Designing a minibinder for a Frankiaceae oxidoreductase

How does a small helical protein grip a surface that mixes greasy side chains with charges and exposed backbone? Covering hydrocarbon is favorable, but a polar group stripped of water needs a new partner. That is the problem posed by this site on a nitroreductase family deazaflavin-dependent oxidoreductase from Frankiaceae. Every structure and binding effect below is computed, and none is measured.

Target sequence: MRLTTKIDPRSPDFDRKGFNRALITEYRANNGTLTTTLPEAALLLLTTVGTRSGRPHTTPLGYILDGSPDRIVVFASNLASAAHPDWYRNLVANPRVTVELGADRFDAAASTTAGPERERLYQALIDEIPSIRDHQGQTSREIPVVLLRAVR

Starting binder, with 64 residues and three helices: QESDAGYLSYEEFKEKVEELMERFKGNEDVRRFIKRELEIFEKQSPNYKYSYKAFLRSLFFALQ

Predicted complex (target, then binder):
């Protein structure tokens, strides 16, 4: 039986959660390759522990690598809004996270970068994704630059 | 060397962005952000050639 990953259009308030669920389902079924939900996207799945629920919450994220596949950089933008995304709040409370990258699944230690390390990684993000500067410019919140260090 | 293989014409690119917009028709915050991202991306794209892969990469850094 073939499973479809299309988002259910019956939801009157179709939102990011429904889209993310369909994307995660396809990502896992295809070893990180997306052909239906969002072809050509290069993403990872980040699983954090919910601060209120204590349950795992998985979020697809864009990323870059910092010289090694064991050093992964993500950006806690949340549409460049004034509020941190929940996945960021979760990893601040519990920095032990799980990463799925392609067919690979591993634990990582998450940290919010600051000072010279943040400056270097923020510039690396802009070098690869120039619009990151515009995203930061859309909010007075300093958007966290998060480093995920693989624990293998 | 992804020469021209990953680039679309402006019309093809806009069609793919419109399809993406339709998947979020219940979420005006996301739709507004996609429109803003499109404006940023069009300003940065040389010679009217457009990479949808690069656009999605940029968008997904912000979307979550």

Mutations always refer to the binder, and each round is compared with the running best, initially the starting design.

Round 1. Does R23K/F33R/R36A reduce the binder's predicted affinity? Result: No, it stays about the same, and the mutations are dropped. In helix 1, Lys23 keeps arginine's hydrogen bond to the backbone of target Thr37 but loses target Phe19. In helix 2, Ala36 gives up a hydrogen bond to target Gln138, while Arg33 makes one, perhaps compensating.

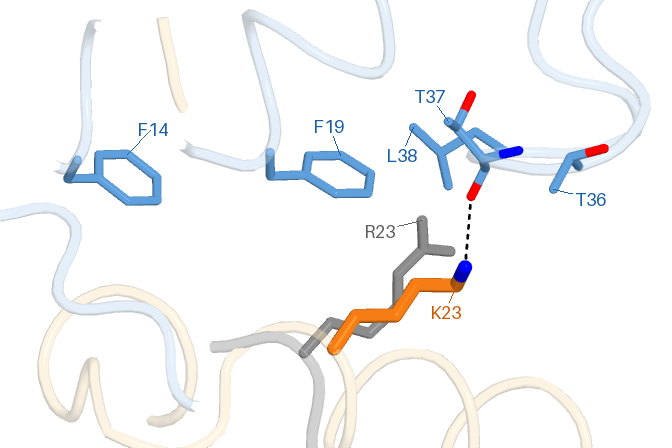
R23K near target Phe19, Thr37 and Leu38, with the old side chain gray, the new one orange and target residues blue. These views use one predicted model apiece and draw its polar contacts as dashes; some don't hold up in repeat predictions, and the text doesn't count them.

Round 2. Is R23I/F60M/L63I a predicted gain, loss or wash? Result: A gain, and this becomes the running best. Ile23 trades the hydrogen bond to target Thr37 for nonpolar contact with target Leu38. In helix 3, Met60 leaves target Phe19 and Leu23, keeps Leu38 and Leu43, and adds Ala41 and a backbone hydrogen bond with Gly62. Binder Ile63 moves from target Arg16 to Leu79. Better nonpolar fit may explain it, but this round cannot apportion the credit.

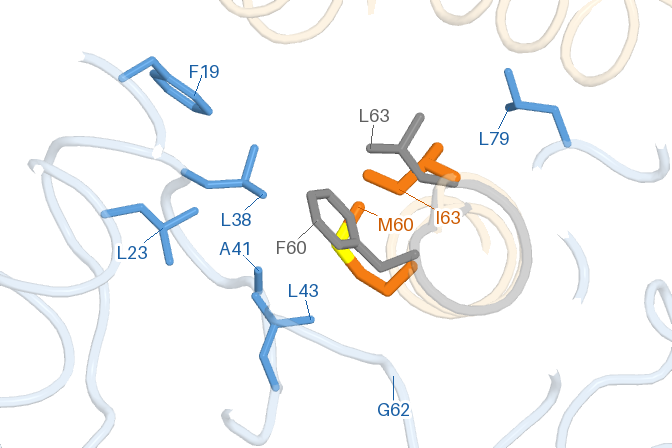
F60M and L63I with target Leu38, Ala41, Leu43, Gly62 and Leu79.

Round 3. Is E28H/D29I/F61A expected to bind worse? Result: Yes, far worse, so it is discarded. The binder's Phe61, in helix 3, fills a pocket lined by target Tyr63, Phe75, Leu125, Ile129 and Ile132. Alanine loses nearly all of this, and the binder repositions. In helix 2, position 28 stays clear of the target, while Ile29 meets target Asp13 and Phe14. The emptied pocket is the likeliest cause.

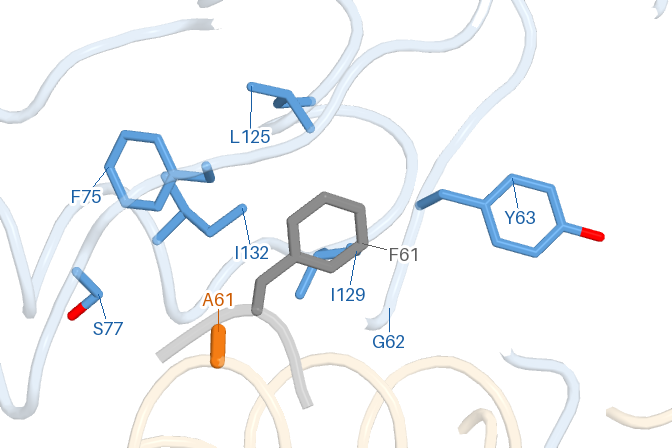
F61A among target Tyr63, Phe75, Leu125, Ile129 and Ile132.

Round 4. Would V30Y be predicted to bind less well than the running best? Result: No, about as well, and valine stays. This helix 2 position exchanges target Leu79 for the rings of target Phe14 and Phe19, apparently an even trade of nonpolar contacts.

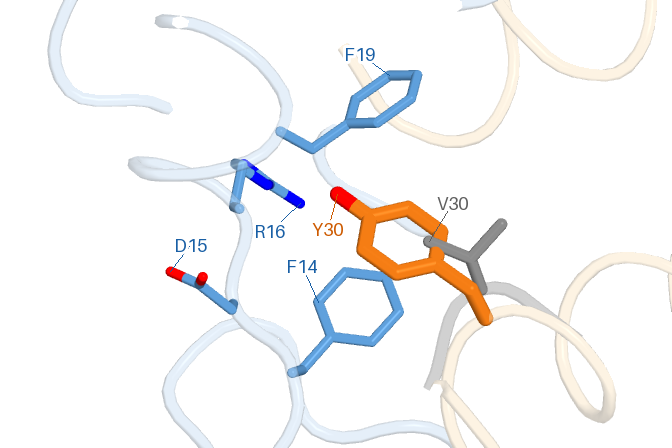
V30Y near target Phe14, Arg16 and Phe19, with the old binder superimposed on the new pose.

Round 5. Suppose D29E is introduced. What happens to predicted binding? Result: Probably little, and aspartate stays. The longer side chain rests against target Leu79, which aspartate only grazes, but its charge gains no partner.

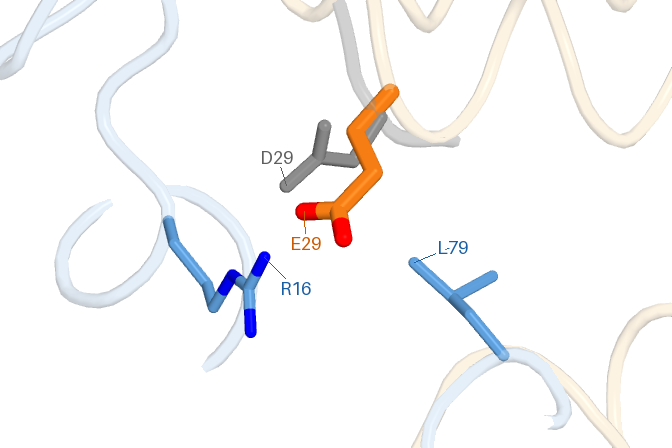
D29E with target Arg16 and Leu79.

Round 6. Does M60F lower the computed affinity? Result: Yes, so methionine stays. The ring regains target Phe19 and Leu23 but loses Ala41 and the backbone bond with Gly62. The binder shifts, breaking the salt bridge from its Lys16 to target Glu40. This lone reversal suggests that flexible methionine fits better than a rigid ring and contributes to the gain in round 2.

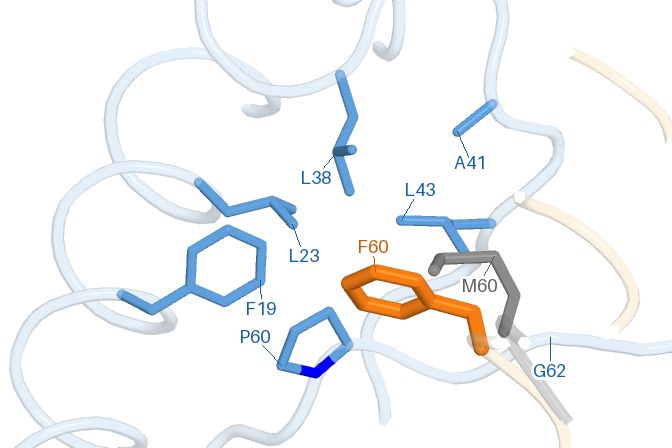
M60F among target Phe19, Leu23, Leu38, Ala41 and Leu43.

Round 7. Gain, loss or wash for R36I/R57N/F61Y in the predictions? Result: A loss, and it is set aside. Ile36 cannot hydrogen-bond to target Gln138. In helix 3, Asn57 loses arginine's salt bridge to target Glu128 and its bond to the backbone of target Tyr63. Binder Tyr61 bonds to the backbone of target Gly62 and Tyr63 but leaves Leu125, and the binder moves. Any of these could contribute.

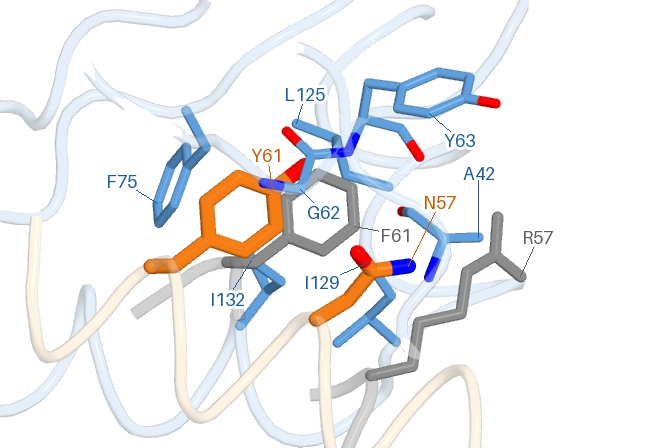
F61Y and R57N with target Gly62, Tyr63, Phe75 and Ile129.

Round 8. Is E28A/Y52L/F61Y going to bind worse in the model? Result: Yes, worse, and it is not kept. Position 28 remains out of contact, and Leu52 in helix 3 loses tyrosine's contact with target Glu40. Binder Tyr61 keeps most pocket contacts and bonds to the backbone of target Tyr63, yet the binder again shifts. A hydroxyl may suit this greasy pocket poorly, although F61Y is never tested alone.

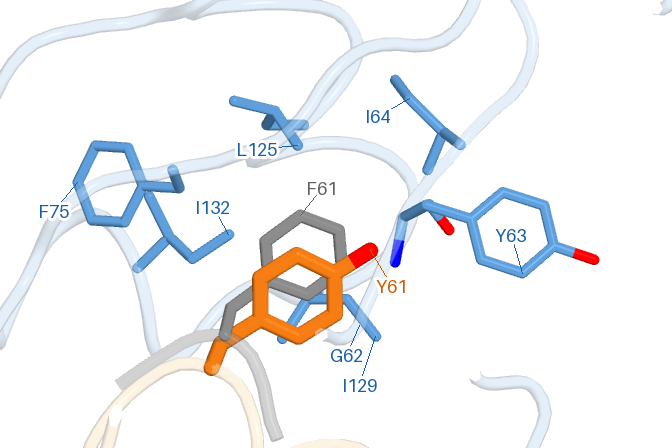
F61Y among target Tyr63, Ile64, Phe75, Leu125 and Ile132.

Round 9. Would L20Y/F33L/A62P be expected to bind less well than the running best? Result: Yes, far less well, and it is discarded. The complex cannot be modelled reliably, so the new contacts are unknown. Beforehand, binder Leu20 in helix 1 brushes target Leu38, binder Phe33 touches target Leu79 and His135, and binder Ala62 in helix 3 shares a backbone hydrogen bond with that Leu79. Proline, which lacks an amide hydrogen and distorts helices, is a plausible culprit.

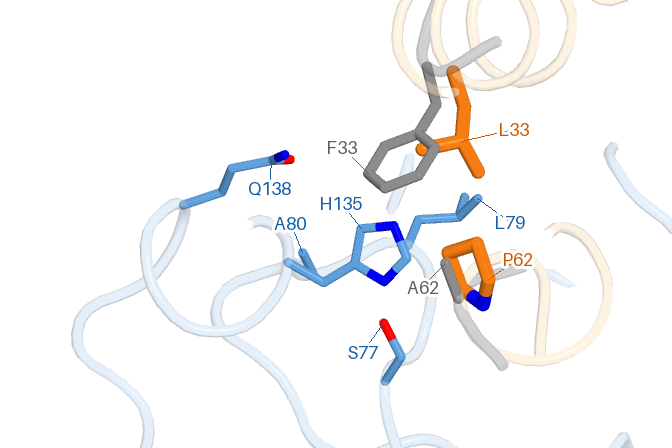
A62P and F33L with target Ser77, Leu79, Ala80 and His135.

Round 10. Suppose E2I/E37K/A62L is introduced. How does predicted binding respond? Result: It probably weakens greatly, so the mutations are dropped. Near the N-terminus, Ile2 removes a like-charge approach to target Glu40. In helix 2, Lys37 loses glutamate's hydrogen bond to target His135. Binder Leu62 keeps the backbone bond with target Leu79 and adds contact with Phe75 and His135, but the binder is displaced. Crowding and the lost bond may both matter.

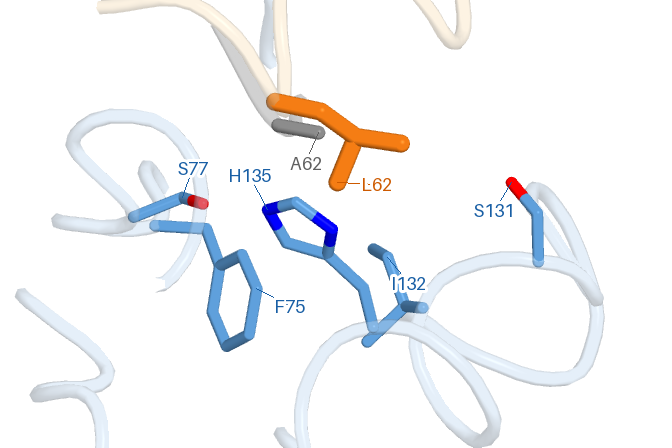
A62L with target Phe75, Ser77, Ile132 and His135.

Round 11. Does L56M reduce the modelled affinity? Result: No, it is about unchanged, and leucine stays. This helix 3 side chain keeps target Ala41 and swaps Glu40 for Leu38, so either medium-sized nonpolar residue seems adequate beside that loop.

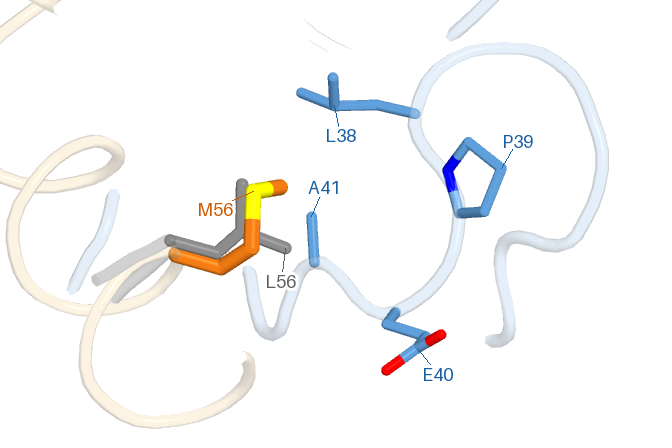
L56M beside target Leu38, Pro39, Glu40 and Ala41.

Round 12. Is V30Y/R57L/S58V a computed gain, loss or wash? Result: A loss, and it is not adopted. Binder Tyr30 reaches target Ile7 and Phe14. Binder Leu57 and Val58 both touch target Ile129, but forfeit arginine's bonds to target Glu128 and Tyr63 and serine's to target Ser131. Since V30Y alone is neutral, these lost polar links are the likelier explanation.

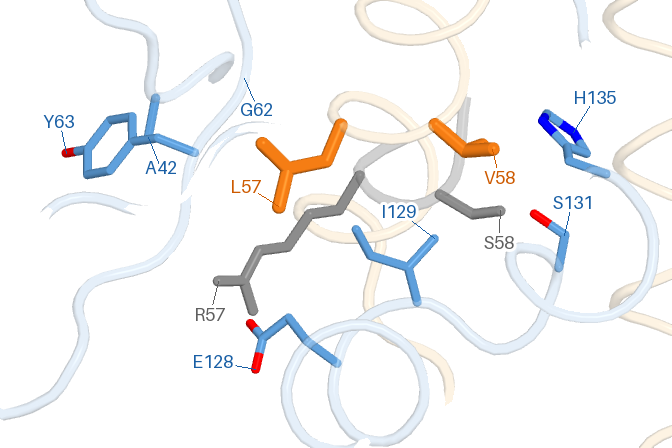
R57L and S58V with target Tyr63, Glu128, Ile129 and Ser131.

Round 13. Is A62Y predicted to bind worse? Result: Yes, worse, so alanine stays. Tyrosine keeps the backbone bond with target Leu79, touches Ala80 and His135, and hydrogen-bonds to Gln138. However, binder Val30 loses target Leu79, and binder Phe33 loses target His135. The ring seems to gain its contacts at its neighbors' expense.

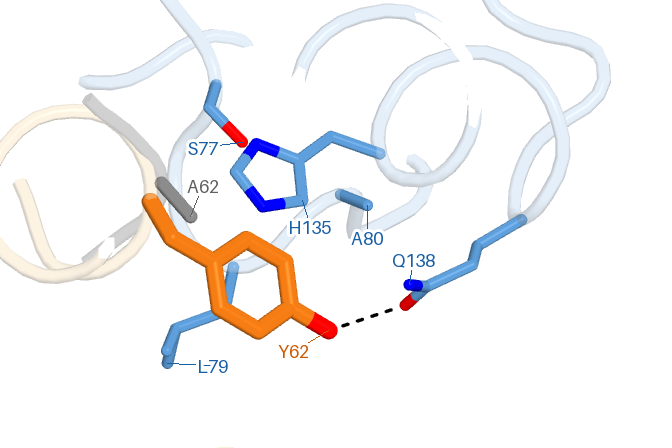
A62Y with target Leu79, Ala80, His135 and Gln138.

Round 14. Would I23Y/M60W/F61H bind less well than the running best in the model? Result: Yes, far less well, and it is discarded. Binder Tyr23 loses target Leu38, and binder Trp60 spreads to target Phe19, Leu23 and Pro60 without the backbone bond to Gly62. The smaller, more polar binder His61 loses target Ile64, Phe75 and Leu125. An underfilled pocket beside an oversized ring may explain it.

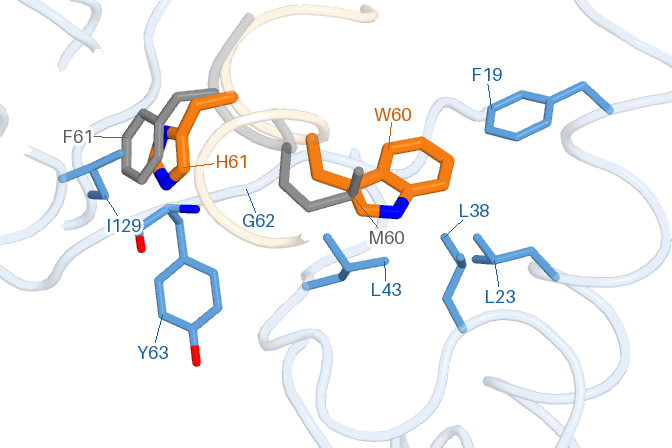
F61H and M60W with target Phe19, Leu38, Leu43, Tyr63 and Ile129.

Round 15. Suppose K16Q/I23W/M60Y is introduced. What is the expected effect on binding? Result: It probably weakens, and the variant is dropped. In helix 1, neutral Gln16 loses the salt bridge to target Glu40, and Trp23 trades target Leu38 for Thr37. Binder Tyr60 keeps methionine's nonpolar partners but not the backbone bond with target Gly62. This fits a preference against rings at position 60 without isolating it.

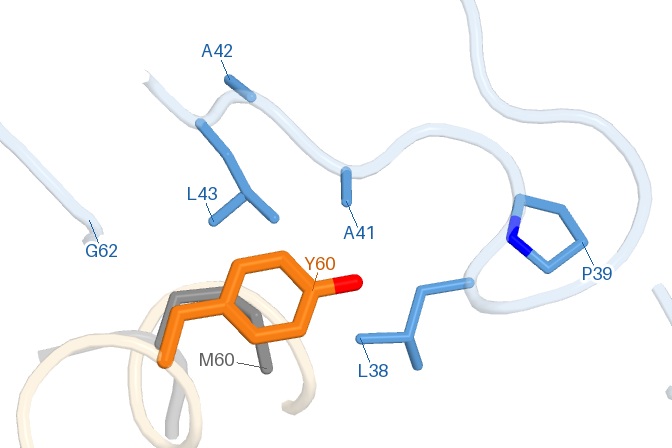
M60Y with target Leu38, Ala41, Leu43 and Gly62.

Round 16. Does N27D reduce the predicted affinity? Result: No, it raises it, and this becomes the running best. In the loop after helix 1, asparagine merely touches target Arg16. Aspartate forms a salt bridge with it and also meets target Phe14. The shape hardly changes, so the complementary charge is the probable reason.

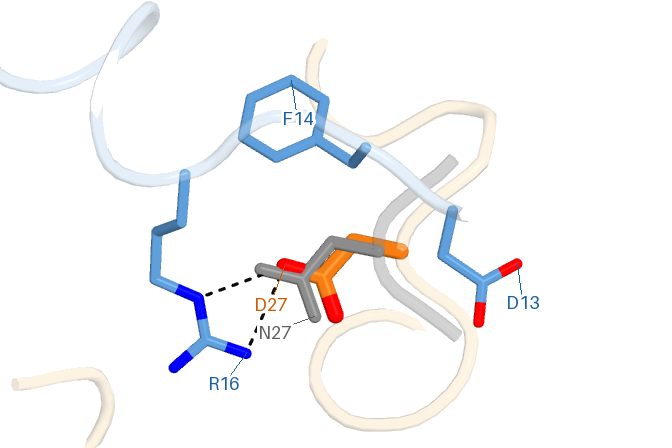
N27D with target Asp13, Phe14 and Arg16.

Round 17. Gain, loss or wash for Q1M/V30Y/F33A in the predictions? Result: A gain, and all three are carried forward. Position 1 stays away from the target. Binder Tyr30 lies against target Arg16 and Leu79, while binder Ala33 gives up target His135. Binder Asp29 gains a salt bridge to target Arg16, although binder Ser58 and Met60 lose their hydrogen bonds. V30Y is neutral in round 4, so the room left by Ala33, or the presence of binder Asp27, may let it help here.

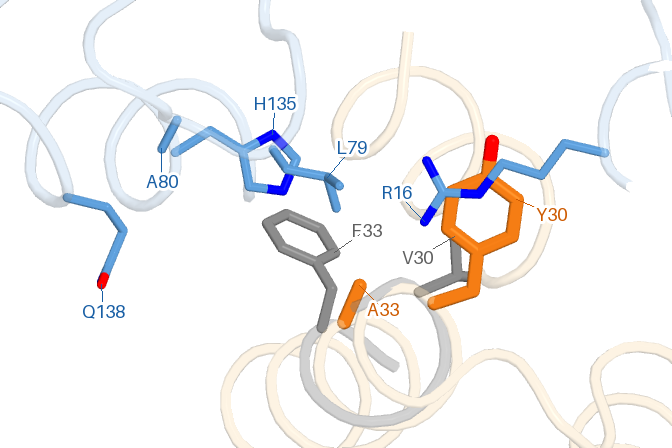
V30Y and F33A with target Arg16, Leu79, Ala80 and His135.

The best design overall comes from round 17. It carries Q1M/R23I/N27D/V30Y/F33A/F60M/L63I and is predicted to bind far better than the starting binder, with a confidently modelled interface.

Final sequence: MESDAGYLSYEEFKEKVEELMEIFKGDEDYRRAIKRELEIFEKQSPNYKYSYKAFLRSLMFAIQ

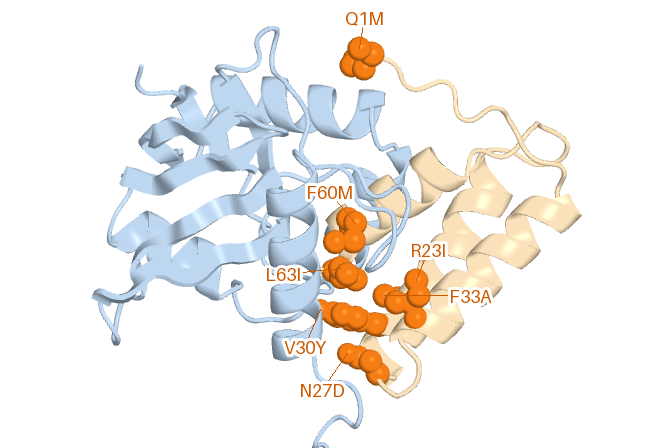
The whole final complex, with the target pale blue, the binder pale orange and side chains that differ from the start as orange spheres.

What does this target want from a binder? The predictions favor a nonpolar core on helix 3: phenylalanine at binder position 61 for the pocket around target Phe75 and Ile129, methionine at 60 against target Leu38 and Leu43, and a small alanine at 62, whose backbone pairs with target Leu79. Around that core they favor matched charges: binder Asp27 and Asp29 at target Arg16, binder Lys16 at target Glu40, and binder Arg57 at target Glu128. Among these, only Asp27 has its benefit isolated. Binder Ile23, Ile63 and the Tyr30 and Ala33 pair are favored in combination, and binder Glu37 supplies hydrogen bonds to target Ser131 and His135.

The predictions disfavor rings at binder position 60, bulk or proline at 62, smaller or more polar residues at 61, and loss of the polar links from 37 and 57. The evidence is firmest for M60F and A62Y, each tested alone, which reach new target residues yet weaken predicted binding.